Fitting an antibody to a charged surface of a DUF4258 protein

How does an antibody grip a surface where positive charges, negative charges and greasy side chains lie side by side? Each charge it buries needs a partner to replace the water it loses, while each nonpolar patch needs a matching shape. That was the problem posed by our target, a DUF4258 domain-containing protein from Euryarchaeota.

The target sequence: MEIYLTEHAKLRLKERNIELNEVVNIIKNPKMKFYDIRNRHLIAIGEREKKEGHYLIIAYDRVREGVEVVTVIDTSKSLEKIVSNRVNNARWIRL

The starting antibody Fv: VH: EVQLQQFGAELVKPGASVKISCKASGYTDDDEFNDWVKQSHGKSLEWIGDIFLGALVKVYNQKFKGKATLTVDKSSSTAYMELRSLTSEDTAIYYCARGLSRASFHWGQGTSVTVSS VL: DIVMTQSPSSLSVSAGEKVTMSCKSSQSLLDSDSGYNKLAWYQQKPGQPPKLLISGSSKRKSGVPDRFTGSGSGTDFTLTISSVQAEDLAVYYCQNWNSGPITFGAGTKLELK

In silico complex, binder last:
Amino acid sequence: MEIYLTEHAKLRLKERNIELNEVVNIIKNPKMKFYDIRNRHLIAIGEREKKEGHYLIIAYDRVREGVEVVTVIDTSKSLEKIVSNRVNNARWIRL
Amino acid sequence: EVQLQQFGAELVKPGASVKISCKASGYTDDDEFNDWVKQSHGKSLEWIGDIFLGALVKVYNQKFKGKATLTVDKSSSTAYMELRSLTSEDTAIYYCARGLSRASFHWGQGTSVTVSS
Amino acid sequence: DIVMTQSPSSLSVSAGEKVTMSCKSSQSLLDSDSGYNKLAWYQQKPGQPPKLLISGSSKRKSGVPDRFTGSGSGTDFTLTISSVQAEDLAVYYCQNWNSGPITFGAGTKLELK
């Protein structure tokens, strides 16, 4: 599986000091996985290894050669609240 | 490589229904979409709807709700589209396509449906 | 629904000439989070299904010759063929992959003189 980054995703990783390997590991073994019906992206969520109490929310696309990371959000907000808002608004389907 | 097999022709009478198939062979993935597209003679492509295979979530073009029903039999890797209450306006080539998040990468050869009295 | 407007409806050019064709969407196809445009280009030769040329407005599918270039952003997109060859005779469709129903343009037919 090859991993590609959009220019936006590259900027986000740099801004948030996020290592590519951490993103790859979460995509491969996510805590939670969703399909975003509205934007047609896959969503992977995982805990950050070196920043306790933080999560990465990764939007990515399946492409023929592998995956392309669209954007990454680092958050310490309640994961339960973020996820429930998106599911309740019929935007994310739990996978 | 994914290959999509469709049968070439269906001749049907007005008012009837037809169910056409699209069998996938080779590698398939739950993160794929199975799309159906209509092309009337000399006209553009119209998206009918798709199924996201990972969750069997169906999305239809509103124009085709009530006309088309999309299903998938995962055990045989076969997608189906049933068209009901056929009229001459349904005469077209119907393609199945397999895509990923950004585009349809694989297309079947199409099934020609002809509605004639 | 996002309306996709292609122009011109047909083009007739000599082999080796540069061709440009336009696709305009009624709403922006730019995903502001990613910077990608949810726009694809397909080639359809007579009697054949469509074939993907370009996704994300500018990314060529593997195996597509580099004479095909996609460009543009937001609502205005262009497909360019830098030196047209005989095998490029086809209808070219743009496709919206943004929210709502997927929609196609009416196509641009490319003919050689």

Every structure and every change in binding here came from computation, and none was measured. Numbering runs sequentially along each chain. Antibody residues carry the label VH or VL, and unlabelled residues belong to the target.

At the start, VH Asp29 and VH Asp31 paired with the target's Arg62, VH Asp50 with Arg40, and VH Arg102 with Asp61 and Glu68. VH Phe33 and VH Phe52 rested against Tyr35. Each mutant was built on the best design so far and compared with it.

1. VH Leu100Tyr was predicted to be neutral, and the starting design stayed. The leucine, in CDR-H3, had lain along Arg62, Val63 and Arg64. Tyrosine added a hydrogen bond to Arg62 but let go of Arg64, while VH Ser101 lost its hold on Asp61 and the Arg62 backbone. Gains and losses may have cancelled.

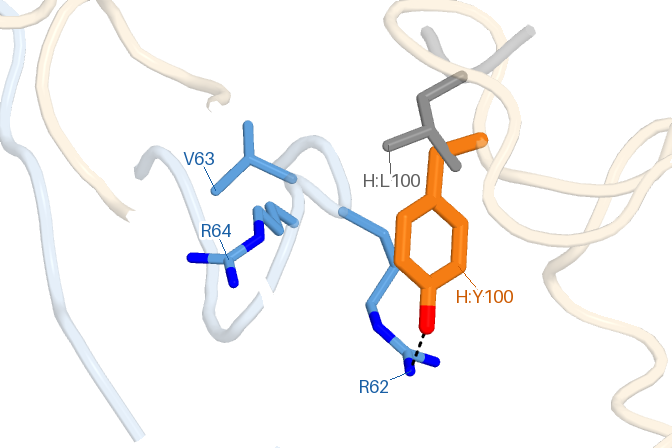
VH Leu100Tyr, with the old side chain gray, the new one orange, and target residues Arg62, Val63 and Arg64 blue. Each close-up shows one of several predicted models, with close polar atoms joined by dashes; a bond that most other predictions lack is treated as absent in the text.

2. VH Phe33Tyr, in CDR-H1, was predicted to be beneficial and was carried forward. The ring still met Tyr35, but now it also reached Arg40, and its hydroxyl formed a hydrogen bond to Tyr35. Adding a polar bond while keeping the ring probably outweighed the hydrogen bonds that VL lost to His41 and Asn39.

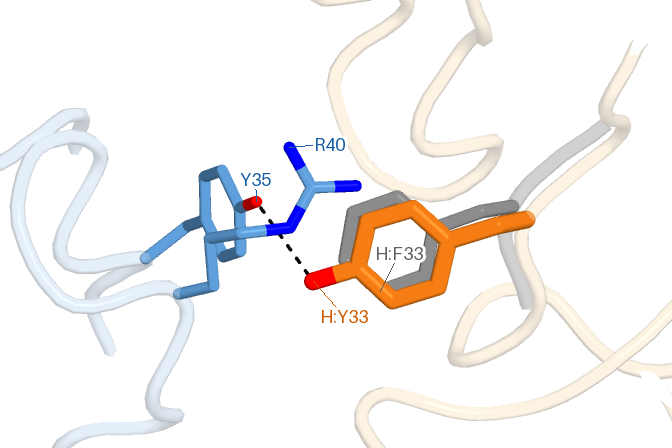
VH Phe33Tyr beside the target's Tyr35 and Arg40.

3. The CDR-H2 pair VH Gly54Ile/Val59Glu was predicted to be strongly deleterious. The original residues had only grazed Leu95 and Arg40, respectively. Glutamate near an arginine might sound attractive, but the mutant could not be placed reliably on the target, so no contacts explained the result.

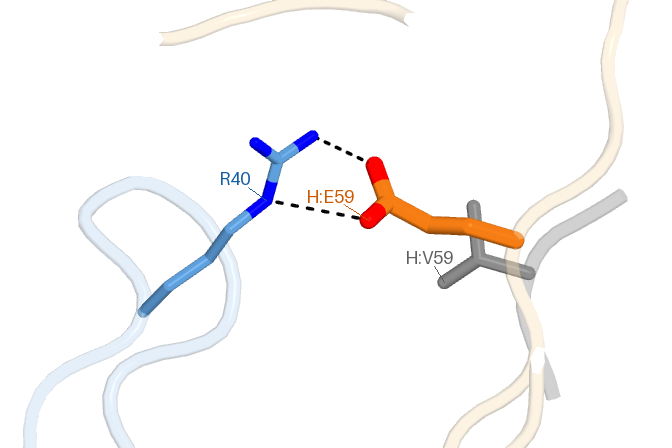
VH Val59Glu with the target's Arg40.

4. For VH Asp50Thr with VL Tyr36Leu, the predicted effect was deleterious. Threonine gave up the salt bridge from CDR-H2 to Arg40, and VH Tyr33 came away from both Tyr35 and Arg40. VL position 36 made only glancing contact before and after. The damage around Arg40 seemed the likelier cause, though neither swap was tried alone.

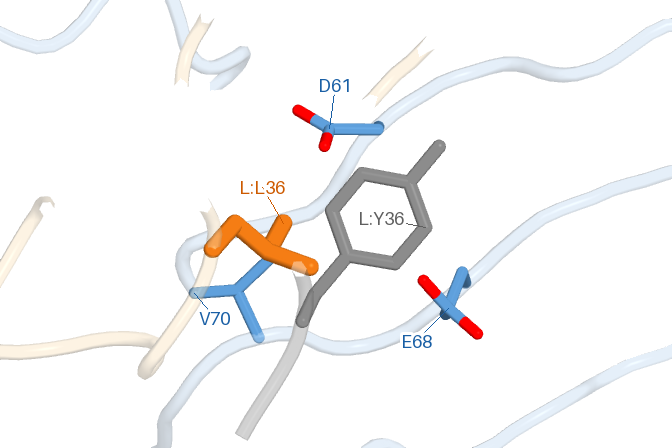
VL Tyr36Leu near the target's Asp61, Glu68 and Val70.

5. VH Ala55Trp/Arg102Asn with VL Ser62Trp was predicted to be strongly deleterious. The swaps removed the arginine that bridged to Asp61 and Glu68, and put large rings where small residues had skimmed Ile93, Leu95 and Arg64. No dependable model of the complex emerged, leaving lost charge and added bulk as guesses.

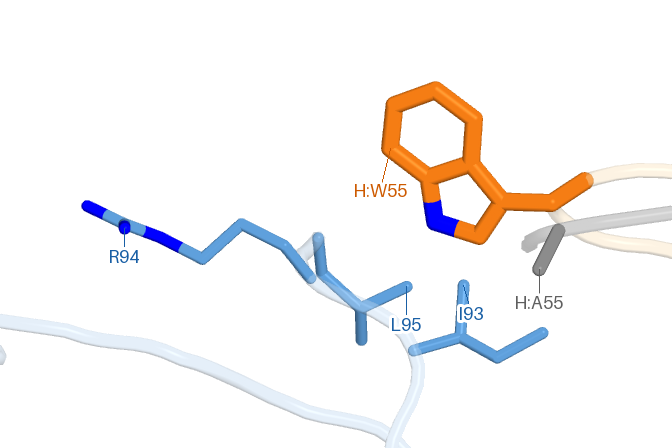
VH Ala55Trp beside the target's Ile93, Arg94 and Leu95.

6. VL Asp33Leu/Ser62Tyr came out neutral in the prediction and was set aside. VL position 33, in CDR-L1, bonded to His8 through its own backbone, and leucine preserved that bond. VL Tyr62 found no lasting partner where serine had brushed Arg64. Apparently neither new side chain had much to do.

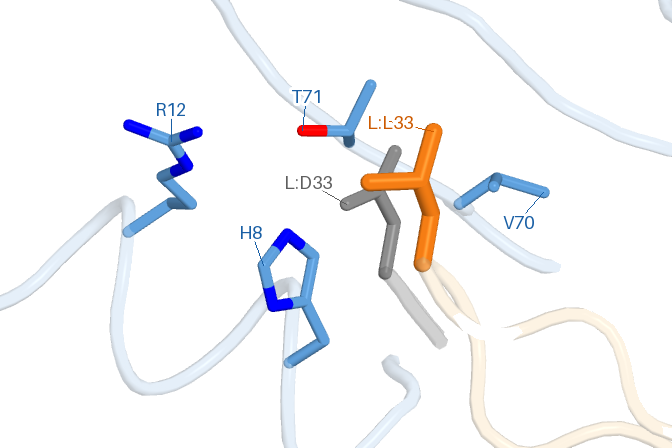
VL Asp33Leu among the target's His8, Arg12, Val70 and Thr71.

7. The single swap VH Asp29Tyr was predicted to be deleterious. This CDR-H1 aspartate had formed a salt bridge with Arg62, which tyrosine hardly reached. With no other contact changing, the lost charge pair was the simplest explanation.

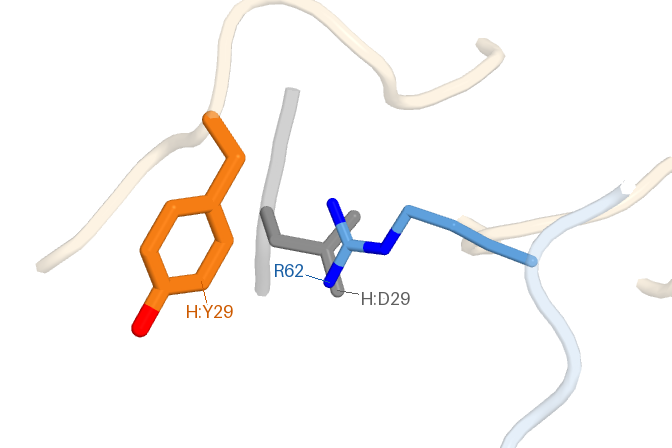
VH Asp29Tyr with the target's Arg62.

8. VH Phe52Leu, in CDR-H2, was predicted to be strongly deleterious. Leucine still touched Tyr35 and Leu95, as phenylalanine had, while VH Val57 moved from Tyr35 to Ile93. The contacts did not account for so large an effect. Perhaps a broad, flat ring covered this patch in a way that a smaller, branched side chain could not.

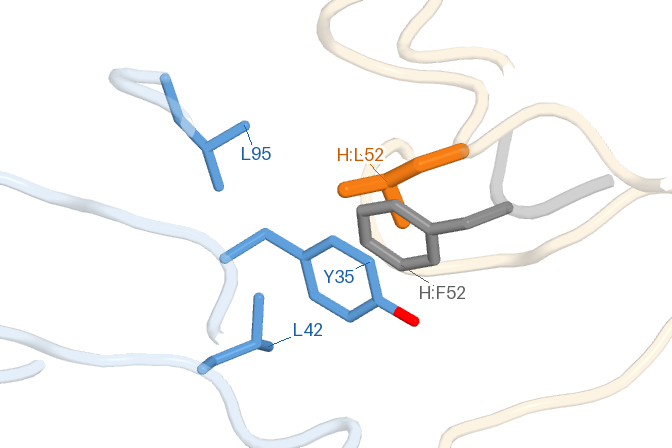
VH Phe52Leu against the target's Tyr35, Leu42 and Leu95.

9. Together, VH Asp29Lys and VL Lys61Asp were predicted to be neutral, and the mutant was not kept. VH position 29 lost its salt bridge to Arg62, and VH Asp31 lost its own to Lys33. In CDR-L2, however, the new aspartate paired with Arg64, which lysine had scarcely met. A gain on VL plausibly offset the losses on VH.

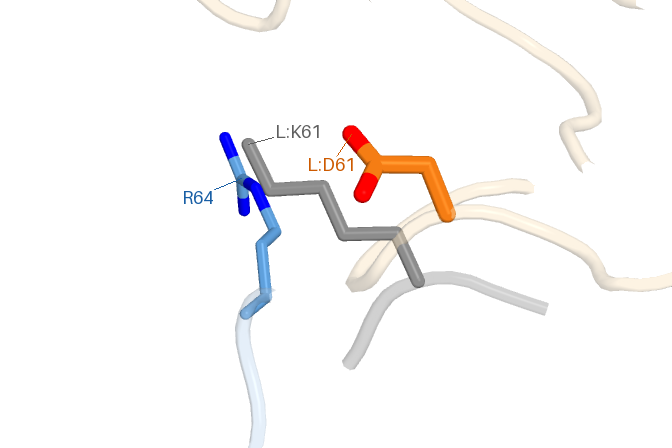
VL Lys61Asp with the target's Arg64.

10. The prediction for VH Gly54Ala/Leu100Thr/Arg102Glu was strongly deleterious. Alanine settled against Leu95, and threonine bonded to the Arg62 backbone, but glutamate forfeited the salt bridges to Asp61 and Glu68. VH Asp31 also lost its bridge to Arg62, and VH Phe52 left Leu95. Bringing an acid toward other acids was a likely contributor, although the swaps were not separated.

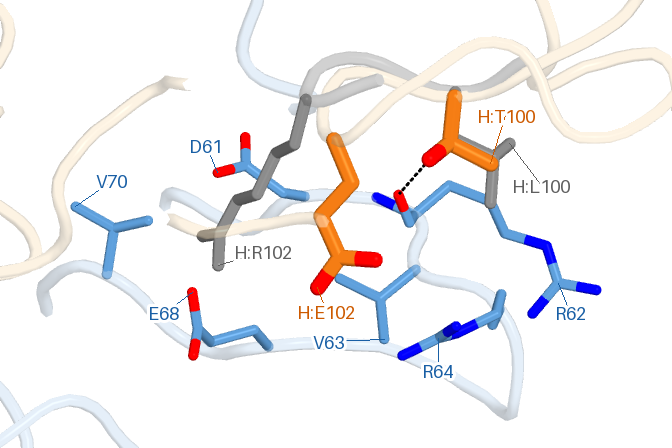
VH Leu100Thr/Arg102Glu with the target's Asp61, Arg62, Val63, Arg64, Glu68 and Val70.

11. VH Asp29Phe with VL Trp97Tyr was predicted to be deleterious. Neither new ring held on to the target, so the salt bridge to Arg62 disappeared, along with a faint CDR-L3 contact with Arg40. VH Asp31 also parted from Lys33. This fitted a preference for an acid at VH position 29, though the VL swap may have shared the blame.

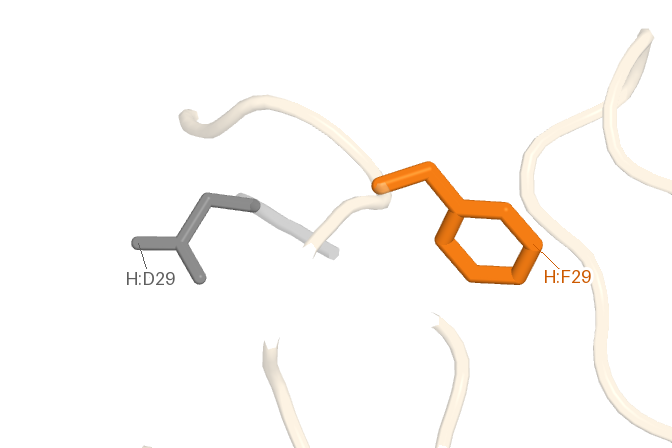
VH Asp29Phe, with the old binder overlaid on the new pose and no target residue near enough to draw.

12. VH Asp29Ser/Tyr33Glu plus VL Asp33Asn had a strongly deleterious predicted effect. Serine reduced the Arg62 salt bridge to a hydrogen bond, and asparagine lost the backbone bond to His8. Glutamate still bonded to Tyr35 but lacked the ring's close fit against Tyr35 and Arg40. The combination suggested that hydrogen bonds alone were a poor substitute for charge pairing and aromatic surface.

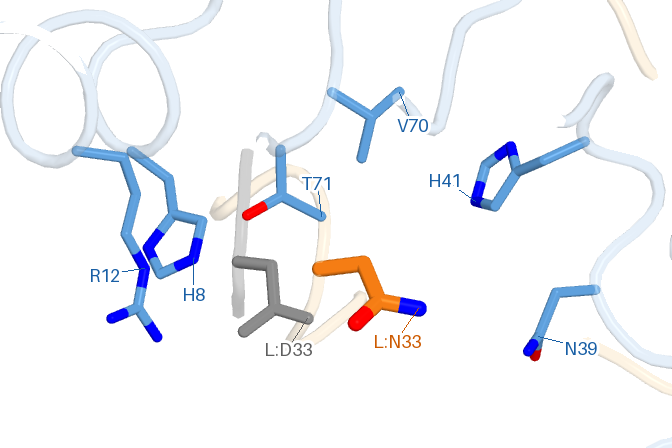
VL Asp33Asn near the target's His8, Arg12, Asn39, His41, Val70 and Thr71.

13. VL Asp33Tyr/Lys61Asp/Ile102Ser was predicted to be beneficial and became the best design so far. Tyrosine leaned against His8 in place of the backbone bond, aspartate again paired with Arg64, and VL Lys59 gained a salt bridge to Glu65. VL position 102, in CDR-L3, had no stable partner on the target either way. The ring and the charge pairs were plausible contributors, but no single swap could be credited.

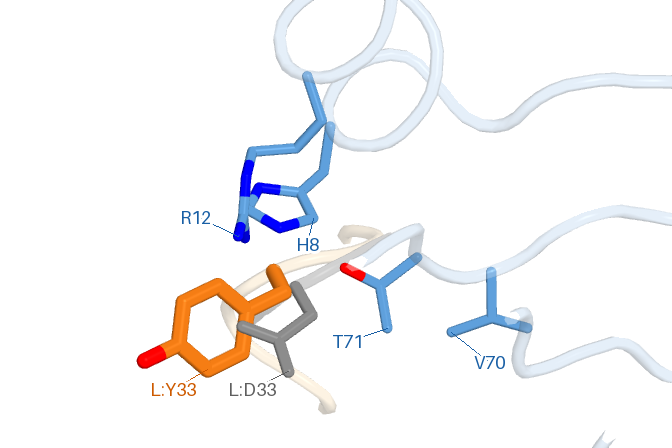
VL Asp33Tyr among the target's His8, Arg12, Val70 and Thr71.

14. VH Leu100Tyr/Arg102Gly was predicted to be beneficial, and both swaps were kept. Tyrosine stayed against Arg62 and Val63 and added a hydrogen bond to Arg62, while glycine surrendered the salt bridges to Asp61 and Glu68. The antibody shifted, and VL Lys38 now paired with those acids. VL Tyr33 left His8 for a niche lined by Leu5, Ala9, Arg12, Val69, Val70 and Thr71. Removing the arginine may have permitted this rearrangement, but neither swap was tried alone on this background.

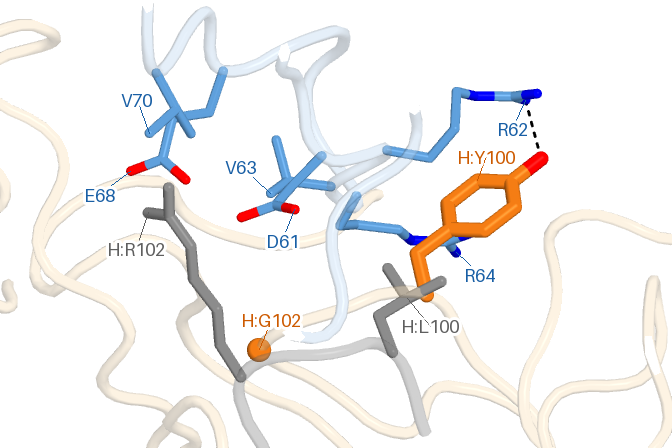
VH Leu100Tyr/Arg102Gly with the target's Asp61, Arg62, Val63, Arg64, Glu68 and Val70.

15. In CDR-H1, VH Asp31Asn/Tyr33Arg was predicted to be deleterious. Asparagine remained against Leu42 and Arg62 but lacked the charge to bridge to Lys33 and Arg62. Arginine lost the hydrogen bond to Tyr35 and sat close to Arg40, and the antibody moved on the target. The loop had probably become too positive for this basic patch.

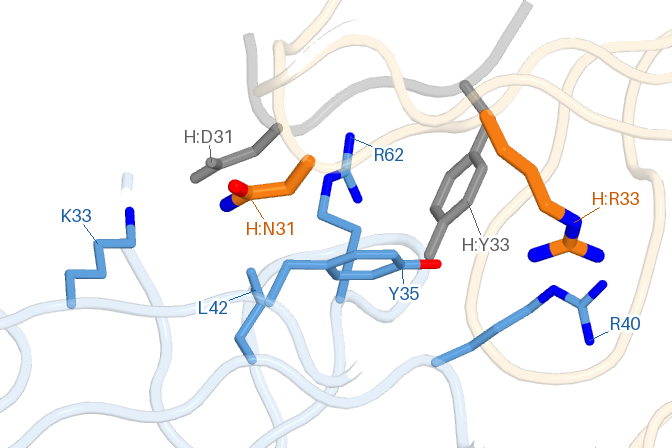
VH Asp31Asn/Tyr33Arg facing the target's Lys33, Tyr35, Arg40, Leu42 and Arg62.

16. For VL Tyr36Lys, the prediction was deleterious. This CDR-L1 tyrosine had nestled among Tyr4, Val63, Glu65 and Glu68, with a hydrogen bond to Glu65. Lysine gained a salt bridge to Glu68 but abandoned the rest, and VL Tyr33 lost its contact with Leu5 and its bond to the Thr6 backbone. The charge pair apparently could not repay the loss of a well-seated ring.

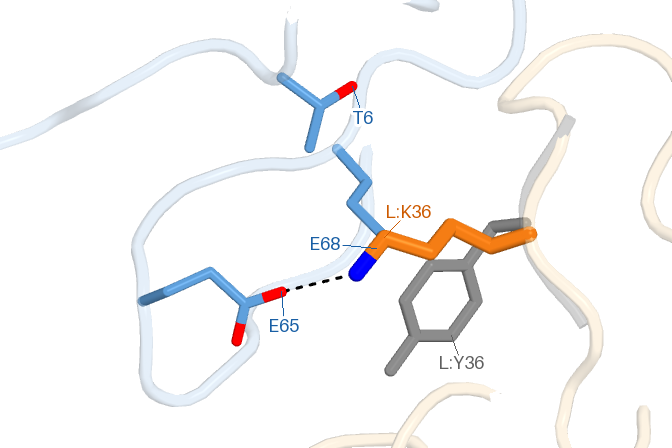
VL Tyr36Lys near the target's Thr6, Glu65 and Glu68, with the old binder overlaid on the new pose.

17. VH Tyr100Lys with VL Tyr33Thr was predicted to be neutral and was not adopted. Lysine still lay along Arg62 and Val63, but it lost the hydrogen bond and brought its positive charge close to Arg62. Threonine gave up the tyrosine's niche and merely brushed Glu7 and Lys10. The contacts did not explain why this cost so little.

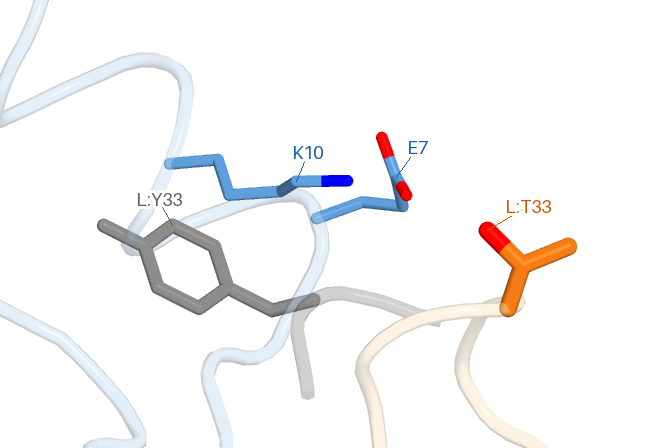
VL Tyr33Thr near the target's Glu7 and Lys10, with the old binder overlaid on the new pose.

18. VH Asp29Tyr, now made on the newer background, was predicted to be deleterious. The salt bridge to Arg62 vanished, and tyrosine found nothing to replace it. VH Ser101 also slipped from Asp61, and VL Tyr33 from Leu5. The preference for aspartate here seemed to have survived the change of pose.

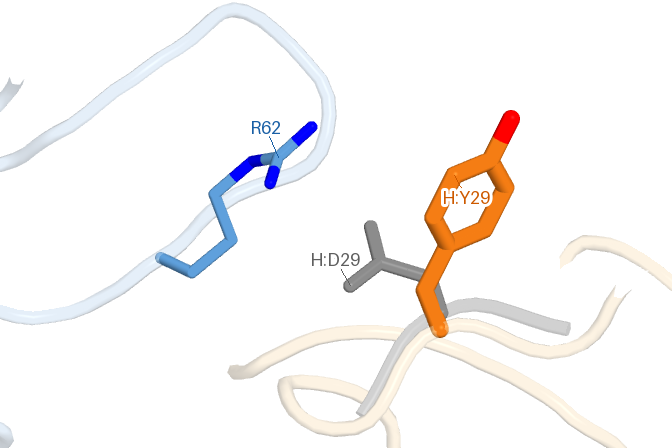
VH Asp29Tyr beside the target's Arg62.

The best design overall was mutant 14, which carried VH Phe33Tyr/Leu100Tyr/Arg102Gly and VL Asp33Tyr/Lys61Asp/Ile102Ser. It was predicted to be far better than the start, and its interface was modelled with confidence.

Its sequence: VH: EVQLQQFGAELVKPGASVKISCKASGYTDDDEYNDWVKQSHGKSLEWIGDIFLGALVKVYNQKFKGKATLTVDKSSSTAYMELRSLTSEDTAIYYCARGYSGASFHWGQGTSVTVSS VL: DIVMTQSPSSLSVSAGEKVTMSCKSSQSLLDSYSGYNKLAWYQQKPGQPPKLLISGSSKRDSGVPDRFTGSGSGTDFTLTISSVQAEDLAVYYCQNWNSGPSTFGAGTKLELK

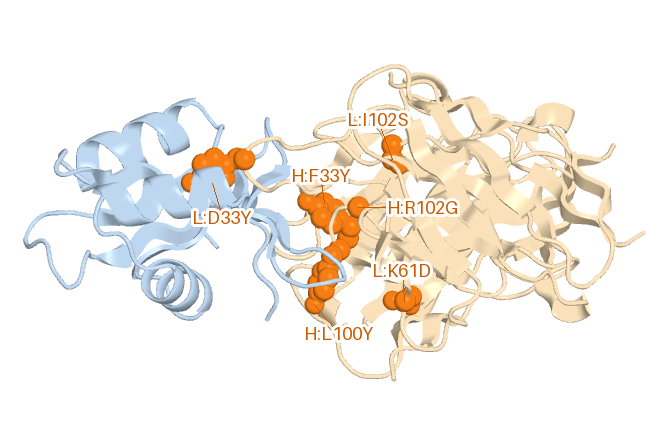
The whole final complex, with the target pale blue, the antibody pale orange, and side chains that differ from the start as orange spheres.

So what did this target want from a binder? First, the predictions favored acids facing its basic residues: VH Asp29 at Arg62, VH Asp31 at Lys33 and Arg62, VH Asp50 at Arg40, and VL Asp61 at Arg64. The case was clearest for VH Asp29, since the others changed only in combinations.

Second, they favored aromatic rings in particular places: VH Phe52 over Tyr35, Leu42 and Leu95, VH Tyr33 with its hydroxyl bonded to Tyr35, and VL Tyr36 among Tyr4, Val63, Glu65 and Glu68. VH Tyr100 and VL Tyr33 also fitted well, but could be replaced together at little predicted cost. The target's Asp61 and Glu68 had a positive partner in both the starting and final designs, though VL Lys38 could fill that role in place of VH Arg102.

Finally, the predictions argued against an aromatic residue at VH position 29, leucine at VH position 52, lysine at VL position 36, and added positive charge across VH positions 31 and 33. Mutants that enlarged VH Gly54 or VH Ala55 also fared badly, although always alongside other swaps. The favored design kept the target's main interface charges paired and set rings against the surfaces between them.